Nanobody mutations against a Listeria DUF2577 protein

The surface this nanobody covers on its target, a DUF2577 domain-containing protein from Listeria, is a set of strands bordered by loops. The strands offer valines, a leucine and a tyrosine, with acidic side chains nearby. All structures and binding effects described here come from computation, and none is an experimental finding.

Target sequence: MRYDDINPAFDALQENITTASPYIVGVFAPESTVYISLNGEHRHAVNTDIGGLFEYDLVHLDVGDVVLFYVKNGTEYAVFFEERIRE

Starting nanobody: QVQLQESGGGLVQAGGSLRLSCAAAGRTSSIVSMGWFRQAPGKEREFVGTMYLRGGRTYYADSVKGRFIISRDNAKNTVYLQMNSLKPEDTAVYYCAAKALNRAARRLVEYWGQGTQVTVSS

Predicted complex (target, then binder):
Amino acid sequence: MRYDDINPAFDALQENITTASPYIVGVFAPESTVYISLNGEHRHAVNTDIGGLFEYDLVHLDVGDVVLFYVKNGTEYAVFFEERIRE
Amino acid sequence: QVQLQESGGGLVQAGGSLRLSCAAAGRTSSIVSMGWFRQAPGKEREFVGTMYLRGGRTYYADSVKGRFIISRDNAKNTVYLQMNSLKPEDTAVYYCAAKALNRAARRLVEYWGQGTQVTVSS
Repeated sequence: MRYDDINPAFDALQENITTASPYIVGVFAPESTVYISLNGEHRHAVNTDIGGLFEYDLVHLDVGDVVLFYVKNGTEYAVFFEERIRE
Repeated sequence: QVQLQESGGGLVQAGGSLRLSCAAAGRTSSIVSMGWFRQAPGKEREFVGTMYLRGGRTYYADSVKGRFIISRDNAKNTVYLQMNSLKPEDTAVYYCAAKALNRAARRLVEYWGQGTQVTVSS
């Protein structure tokens, strides 16, 4: 289930992330590394599977938090998606 | 709490085509991907392809790219594997697999069908 105002073609997520369900399920490039931060802090690395699926437990969220998703290019991190927690 | 049922397996001559179906039942709203694996006698189970239900993105093993196509019925939680230009090395038991979010366990859980035999004769 995803919010109606998000274009599926550019959506990295398969499910909404909420304070009641602070669990990430997303898709990116296969067998790659995605970096995830909460409000721009403490990037955590996760690996995608053979089809690009990744998952991560954020444990705790507040409404208004911003979850950022990065790819690493050399020594730099580039945001490719972000999600503001609405509920 | 997801059940998967494959159908459509059988015997086909090399160069032929066959379409497999996988119907999902139970808590289907939690499914994020549905895909196919296969296992030939004496070999490890191998990935064939998958579809992510949001957005419909597909991904295939190199050995089947261009020959196999995954599609879905928009009104049902059913995915299909269209297998074209079949070769004897495609002979295997084909399994449907789904990944679904278990919110209580806070992780994705894999569910598997019983398998359907595909035999490609030369």

Residues are numbered sequentially along each chain, without an antibody numbering scheme. Each candidate adds one mutation to the reference, the best design so far, and is compared with it.

The binder's Tyr52, in CDR2, rests on the target's Val27, Gly51 and Leu53 and hydrogen-bonds to the Gly51 backbone. Does mutating tyrosine 52 to glutamine reduce predicted binding? No, it greatly increases it. Gln52 keeps the Val27 contact and the hydrogen bond, while the binder's Thr50 now reaches Gly51. The ring may have been too bulky for this spot. This candidate becomes the reference.

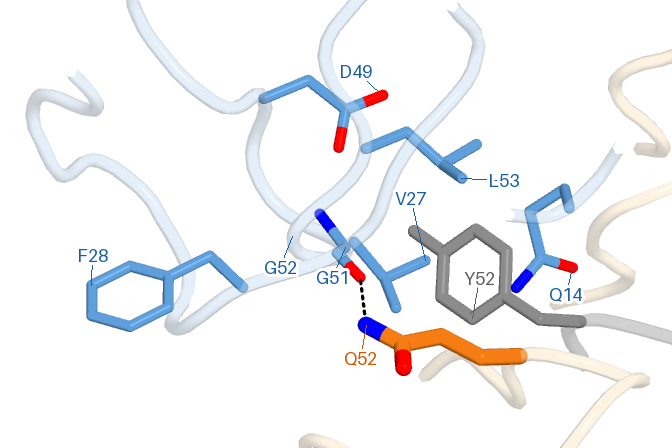
Tyrosine 52 to glutamine near the target's Val27, Gly51 and Leu53, with the old side chain gray, the new one orange and target residues blue. Each close-up shows one of several predicted models, with close polar atoms joined by dashes; the text goes by what most predictions agree on, which may be fewer bonds.

Also in CDR2, Arg54 forms a salt bridge with the target's Asp11, hydrogen-bonds to the Ile6 backbone, and touches Pro8 and the like-charged Arg2. What is the expected affinity change for arginine 54 to tyrosine? A decrease. Tyr54 adds contacts with Leu13 and Gln14 and hydrogen-bonds to Asp11, but this apparently does not repay the loss of the salt bridge and the Ile6 bond in this reference.

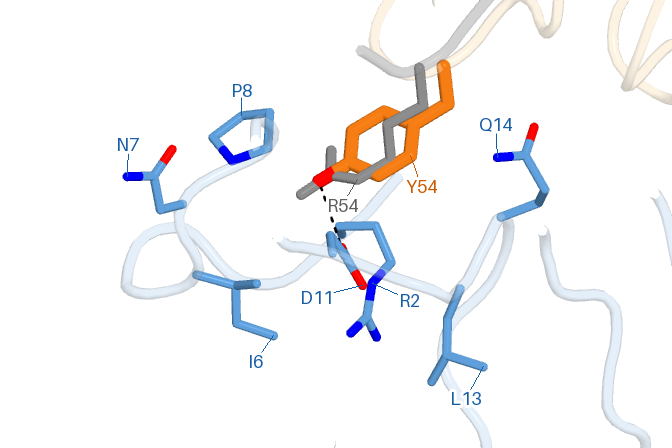
Arginine 54 to tyrosine beside the target's Arg2, Ile6, Pro8 and Asp11.

How would arginine 54 to methionine, replacing the same partner of the target's Asp11, change the modelled interaction? It would weaken it sharply. Met54 touches only Arg2 and Gln14. It escapes the charge repulsion but makes no polar bond, which probably matters on this polar loop.

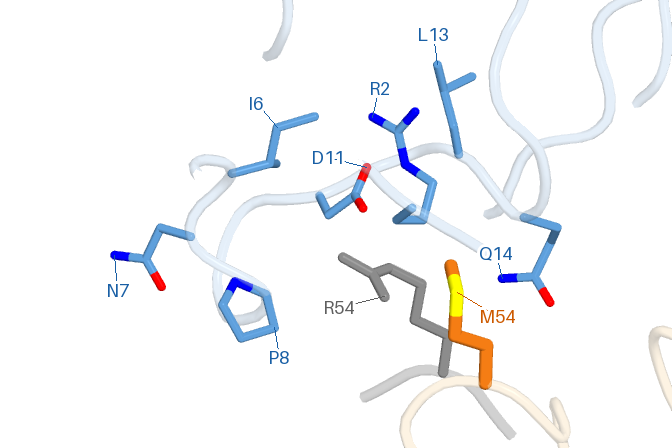
Arginine 54 to methionine beside the target's Arg2, Asp11 and Gln14.

In CDR3, Lys99 makes a salt bridge with the target's Asp49 and lies against Leu53. Does lysine 99 to methionine reduce predicted binding? Yes, severely, and the complex can no longer be modelled with confidence. Methionine is similar in length but neutral, so the missing charge is the likely cause.

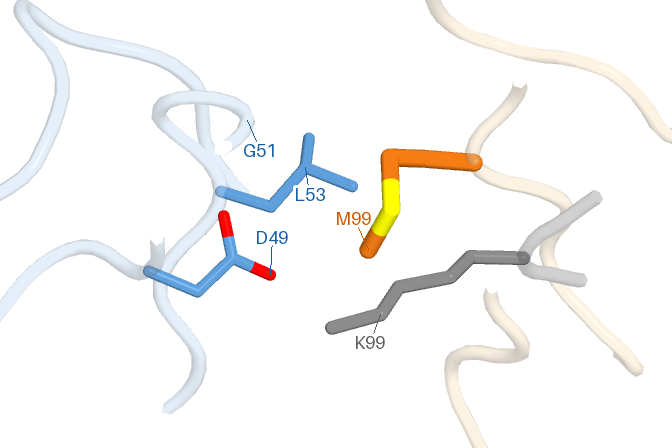
Lysine 99 to methionine with the target's Asp49, Gly51 and Leu53.

Leu108, also in CDR3, sits against the target's Val25, Leu53 and Glu55, and its backbone hydrogen-bonds to Glu55. What is the expected affinity change for leucine 108 to tyrosine? A large decrease. No reliable bound arrangement emerges, so there are no new contacts to interpret, though a rigid ring may fit poorly where leucine sits.

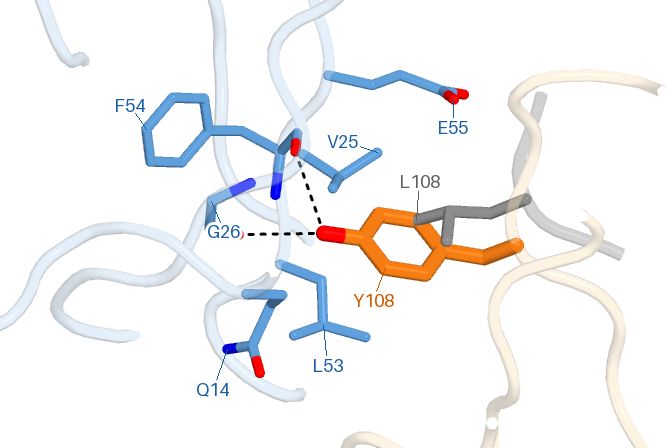
Leucine 108 to tyrosine with the target's Val25, Leu53 and Glu55.

The binder's Arg106 lies along the target's Pro22 and Tyr23, with a backbone hydrogen bond to Tyr23 and a salt bridge to Asp57. How would arginine 106 to phenylalanine change the modelled interaction? It would weaken it greatly. Phe106 keeps the backbone bond and touches Ser21 and Tyr23, but leaves Pro22 and cannot pair with Asp57. The salt bridge is probably the main loss.

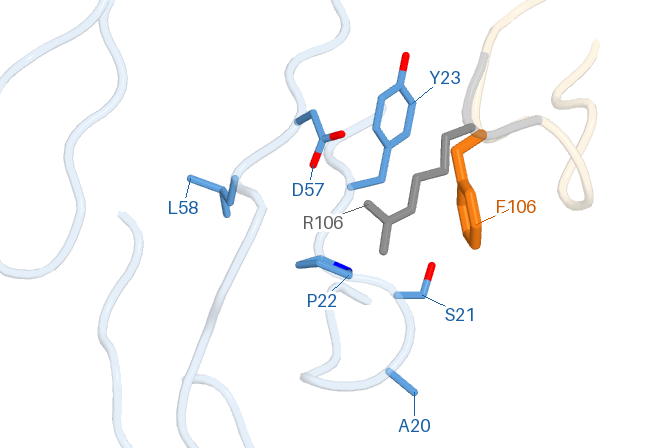
Arginine 106 to phenylalanine near the target's Ser21, Pro22, Tyr23 and Asp57.

The reference's Gln52 touches the target's Val27 and hydrogen-bonds to the Gly51 backbone. Does glutamine 52 to leucine reduce predicted binding? No, binding holds. Leu52 meets both Val27 and Leu53, while the hydrogen bond and the binder's Thr50 contact with Gly51 disappear. Nonpolar contact seems to balance these losses, and Gln52 stays.

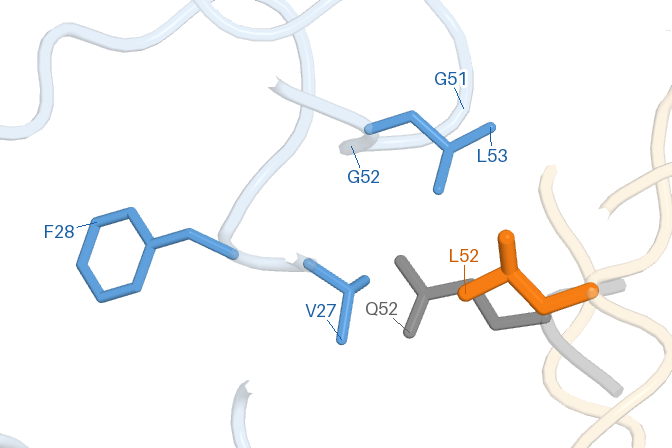
Glutamine 52 to leucine with the target's Val27, Gly51 and Leu53.

Leu101 in CDR3 contacts the target's Glu15, Tyr23 and Val25. What is the expected affinity change for leucine 101 to isoleucine? An increase. Ile101 touches Glu15 and Val25, and backbone hydrogen bonding to Tyr23 passes from the binder's Arg106 to its Arg107 and Leu108. The change in shape may let the loop settle better against the strand. The mutation joins the reference.

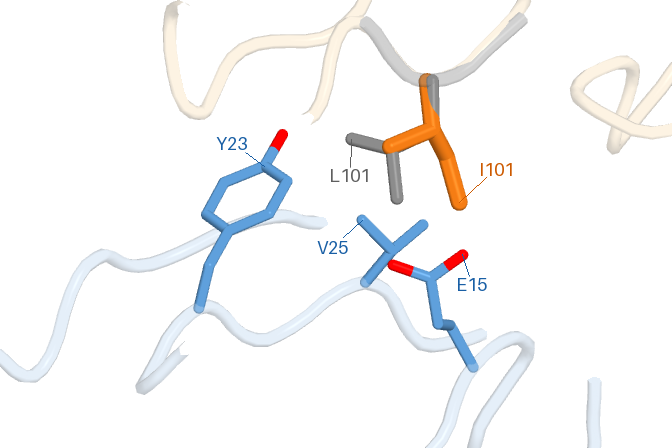
Leucine 101 to isoleucine with the target's Glu15, Tyr23 and Val25.

The binder's Lys99 still pairs with the target's Asp49 and touches Leu53. How would lysine 99 to tryptophan change the modelled interaction? It would weaken it substantially. Trp99 lies on Ile50 and Gly51 instead, and the nanobody shifts. Its Ser33 and Tyr59 find new contacts, but Phe47 leaves the target's Ile50, and Thr50 and Gln52 lose their hold on Gly51. As with methionine, losing the salt bridge is a likely cause, here perhaps compounded by bulk.

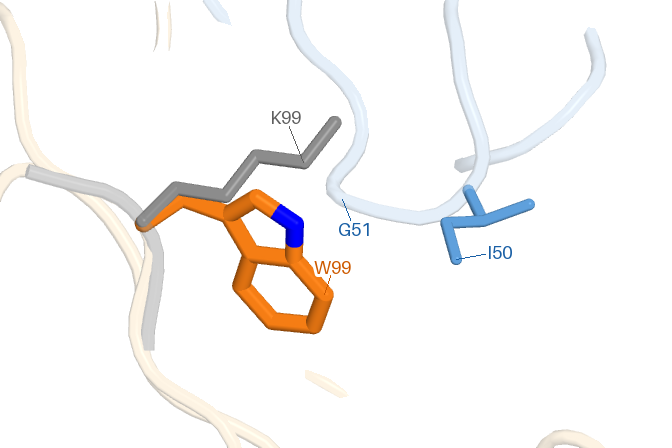
Lysine 99 to tryptophan near the target's Ile50 and Gly51, with the old binder laid onto the new pose.

The binder's Leu108 rests on the target's Val25, Leu53 and Glu55, with backbone bonds to Tyr23 and Glu55. Does leucine 108 to phenylalanine reduce predicted binding? Yes, it does. Phe108 keeps all of these and adds Phe54, and the binder's Arg54 gains a bond to the Leu13 backbone. However, the binder's Val32, Thr50 and Arg54 lose contact with Gln14, Gly51 and Pro8, respectively. Together with the tyrosine result, this suggests that a ring here disturbs the wider fit.

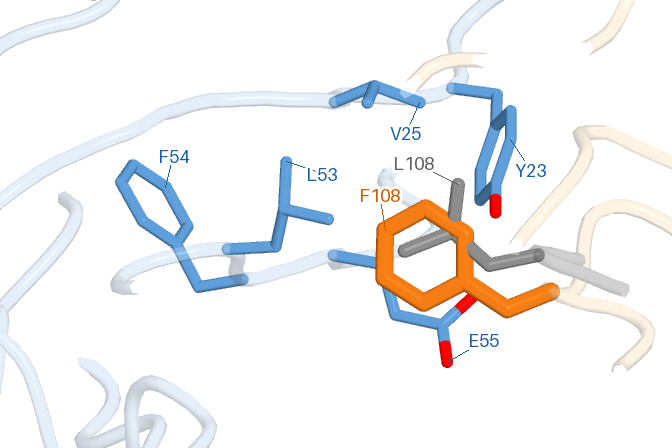
Leucine 108 to phenylalanine with the target's Val25, Leu53, Phe54 and Glu55.

Gln52 in the binder continues to touch the target's Val27 and bond to the Gly51 backbone. What is the expected affinity change for glutamine 52 to isoleucine? An increase. Ile52 gives up the hydrogen bond and nestles against Val27 and Leu53, while the binder's Thr50 and Arg54 come away from Gly51 and Gln14. Leucine reached the same partners without a gain, so contacts alone do not explain this, though isoleucine's branching near the backbone may fit better. This candidate is the new reference.

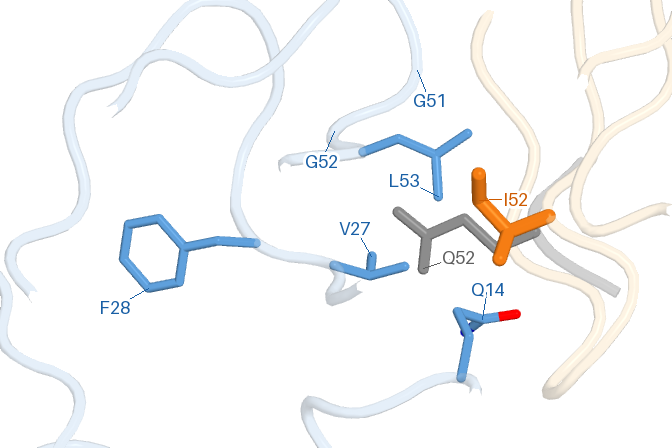
Glutamine 52 to isoleucine with the target's Val27, Gly51 and Leu53.

Ser29, in CDR1, has no lasting contact with the target. How would serine 29 to lysine change the modelled interaction? It likely wouldn't change it. Lys29 finds no partner either, so its charge is presumably too far away to help. The serine stays.

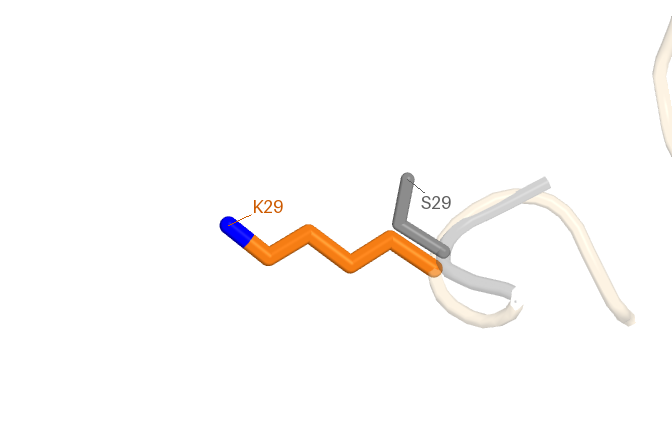
Serine 29 to lysine, with no target residue close enough to draw.

In the present reference, Arg54 touches the target's Arg2 and keeps its salt bridge with Asp11, but no longer bonds to Ile6. Does arginine 54 to serine reduce predicted binding? No, it stays about level. Ser54 hydrogen-bonds to Gln14, which, along with relief from the repulsion of Arg2, may offset the lost bridge. Arg54 is retained.

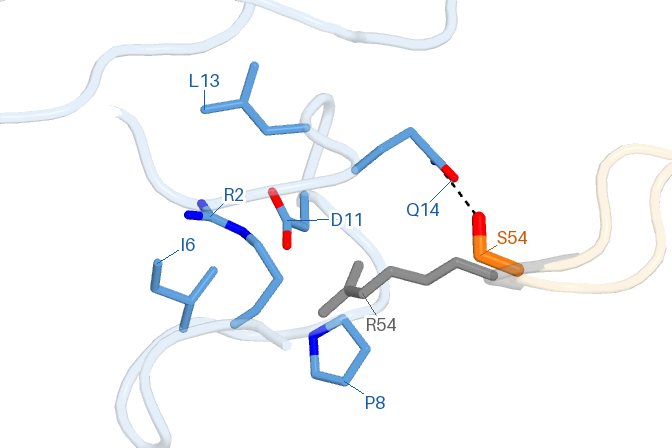
Arginine 54 to serine near the target's Arg2, Asp11 and Gln14.

The binder's Ile101 now touches the target's Glu15, Tyr23 and Val25. What is the expected affinity change for isoleucine 101 to methionine? None to speak of. Met101 keeps Glu15 and Val25 but misses Tyr23, so the site seems to accept more than one nonpolar shape. The isoleucine remains.

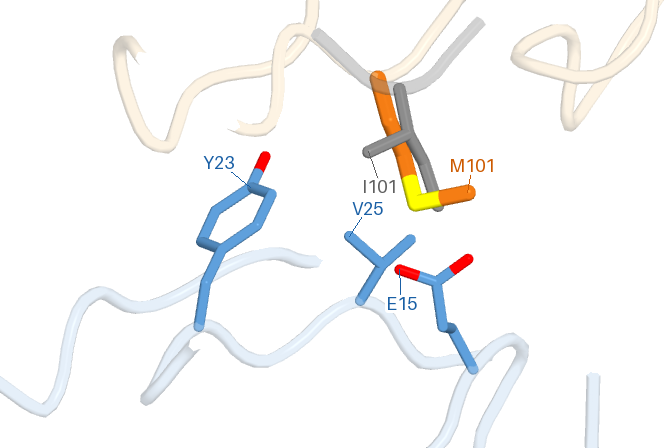
Isoleucine 101 to methionine with the target's Glu15, Tyr23 and Val25.

With Ile52 and Ile101 in place, the binder's Arg54 lies against the target's Arg2 and pairs with Asp11. How would arginine 54 to tyrosine change the modelled interaction in this setting? It would probably make little difference. Tyr54 touches Arg2, Pro8 and Gln14 and hydrogen-bonds to Asp11. The same mutation was unfavorable earlier, perhaps because the arginine then had more contacts to lose. The reference is unchanged.

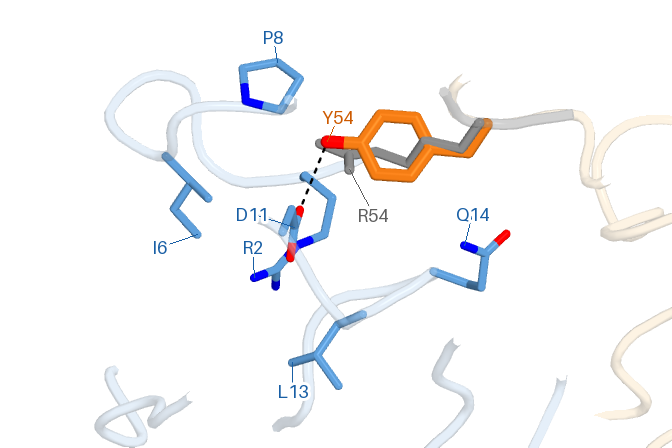
Arginine 54 to tyrosine beside the target's Arg2, Pro8, Asp11 and Gln14.

The binder's Ile52 sits on the target's Val27 and Leu53. Does isoleucine 52 to phenylalanine reduce predicted binding? Yes, it reduces it. Phe52 keeps both partners and extends to Gly51 and Gly52, and the binder's Arg54 regains Gln14. Like the original tyrosine, the ring may crowd this glycine loop, so touching more of the target need not mean fitting better.

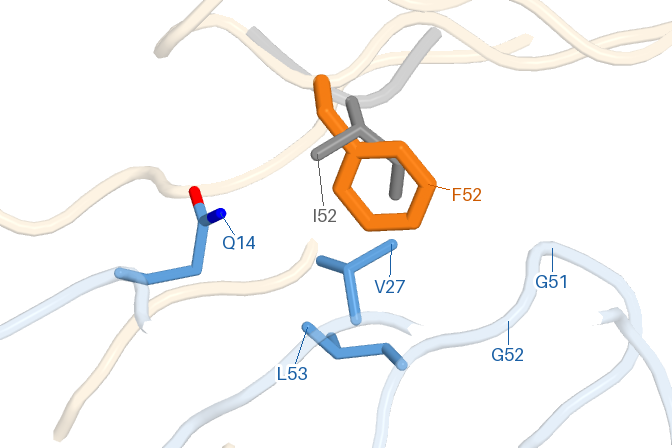
Isoleucine 52 to phenylalanine with the target's Val27, Gly51, Gly52 and Leu53.

Arg57 in CDR2 only grazes the target's Val27 and Phe28. What is the expected affinity change for arginine 57 to lysine? Essentially none. Lys57 makes no persistent contact, suggesting that the arginine contributes little. The mutation is not carried forward.

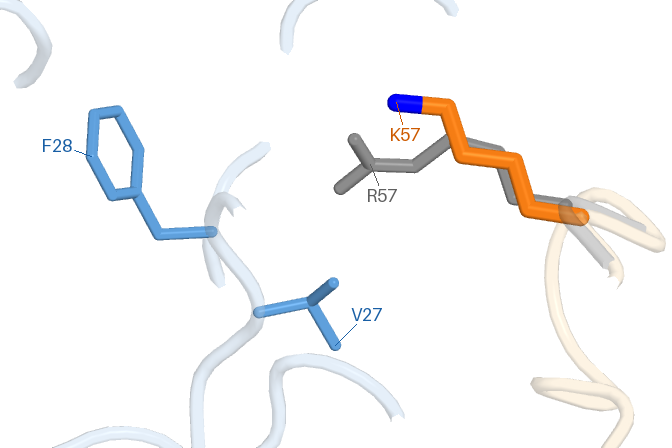
Arginine 57 to lysine near the target's Val27 and Phe28.

Val32 in CDR1 touches the target's Gln14 and Leu53. How would valine 32 to alanine change the modelled interaction? It would leave it much as it is. Ala32 keeps Leu53, the binder's Arg54 takes up contact with Gln14, and its Ile101 loses Tyr23. These small adjustments seem to even out, and the valine stays.

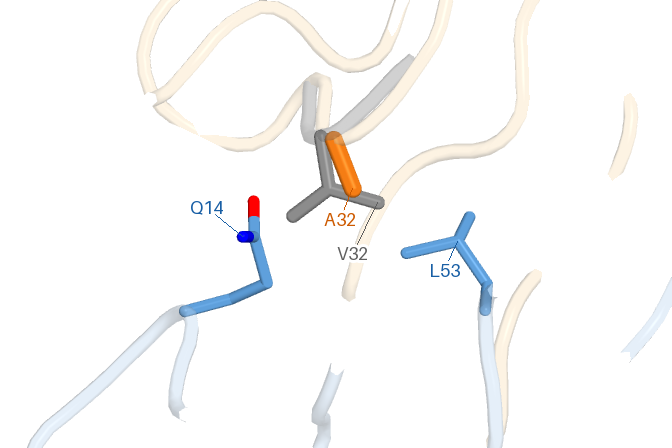
Valine 32 to alanine with the target's Gln14 and Leu53.

Tyr59 in CDR2 lies against the target's Pro30 and Gly51. Does tyrosine 59 to glycine reduce predicted binding? No, binding holds, although Gly59 has no stable contact with the target. The ring's contacts apparently add little, but removing it brings no gain, so Tyr59 is kept.

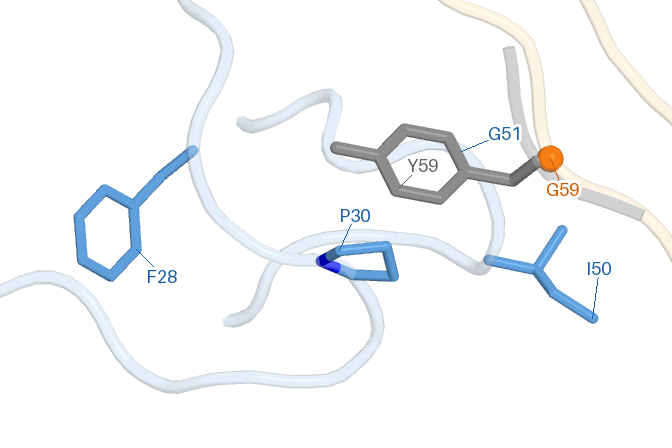
Tyrosine 59 to glycine near the target's Pro30 and Gly51.

The best design overall carries tyrosine 52 to isoleucine, reached by way of glutamine, and leucine 101 to isoleucine. It is predicted to bind far better than the starting nanobody, with a confidently modelled interface.

Final nanobody: QVQLQESGGGLVQAGGSLRLSCAAAGRTSSIVSMGWFRQAPGKEREFVGTMILRGGRTYYADSVKGRFIISRDNAKNTVYLQMNSLKPEDTAVYYCAAKAINRAARRLVEYWGQGTQVTVSS

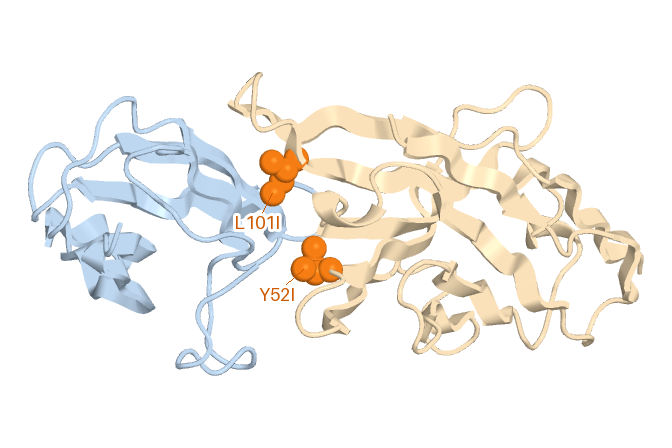
The final complex, with the target pale blue, the binder pale orange and the side chains that differ from the start as orange spheres.

What does this target want from a binder? The predictions favor medium-sized aliphatic side chains over its nonpolar strand residues: Ile52 on the target's Val27 and Leu53, Ile101 or methionine on Val25, and Leu108 on Val25 and Leu53. They also favor positive charges in CDR3, with Lys99 facing the target's Asp49 and Arg106 facing Asp57. The binder's Arg103 pairs with Glu15 and its Phe47 rests on Ile50, but neither was varied.

Binder position 54 appears to suit a side chain that can hydrogen-bond, with arginine, serine and tyrosine comparable in the final setting. Positions 29, 32, 57 and 59 each tolerate the one mutation tried. The changes the predictions argue against are aromatic rings at 52 and 108, nonpolar replacements for the charges at 99 and 106, and methionine at 54.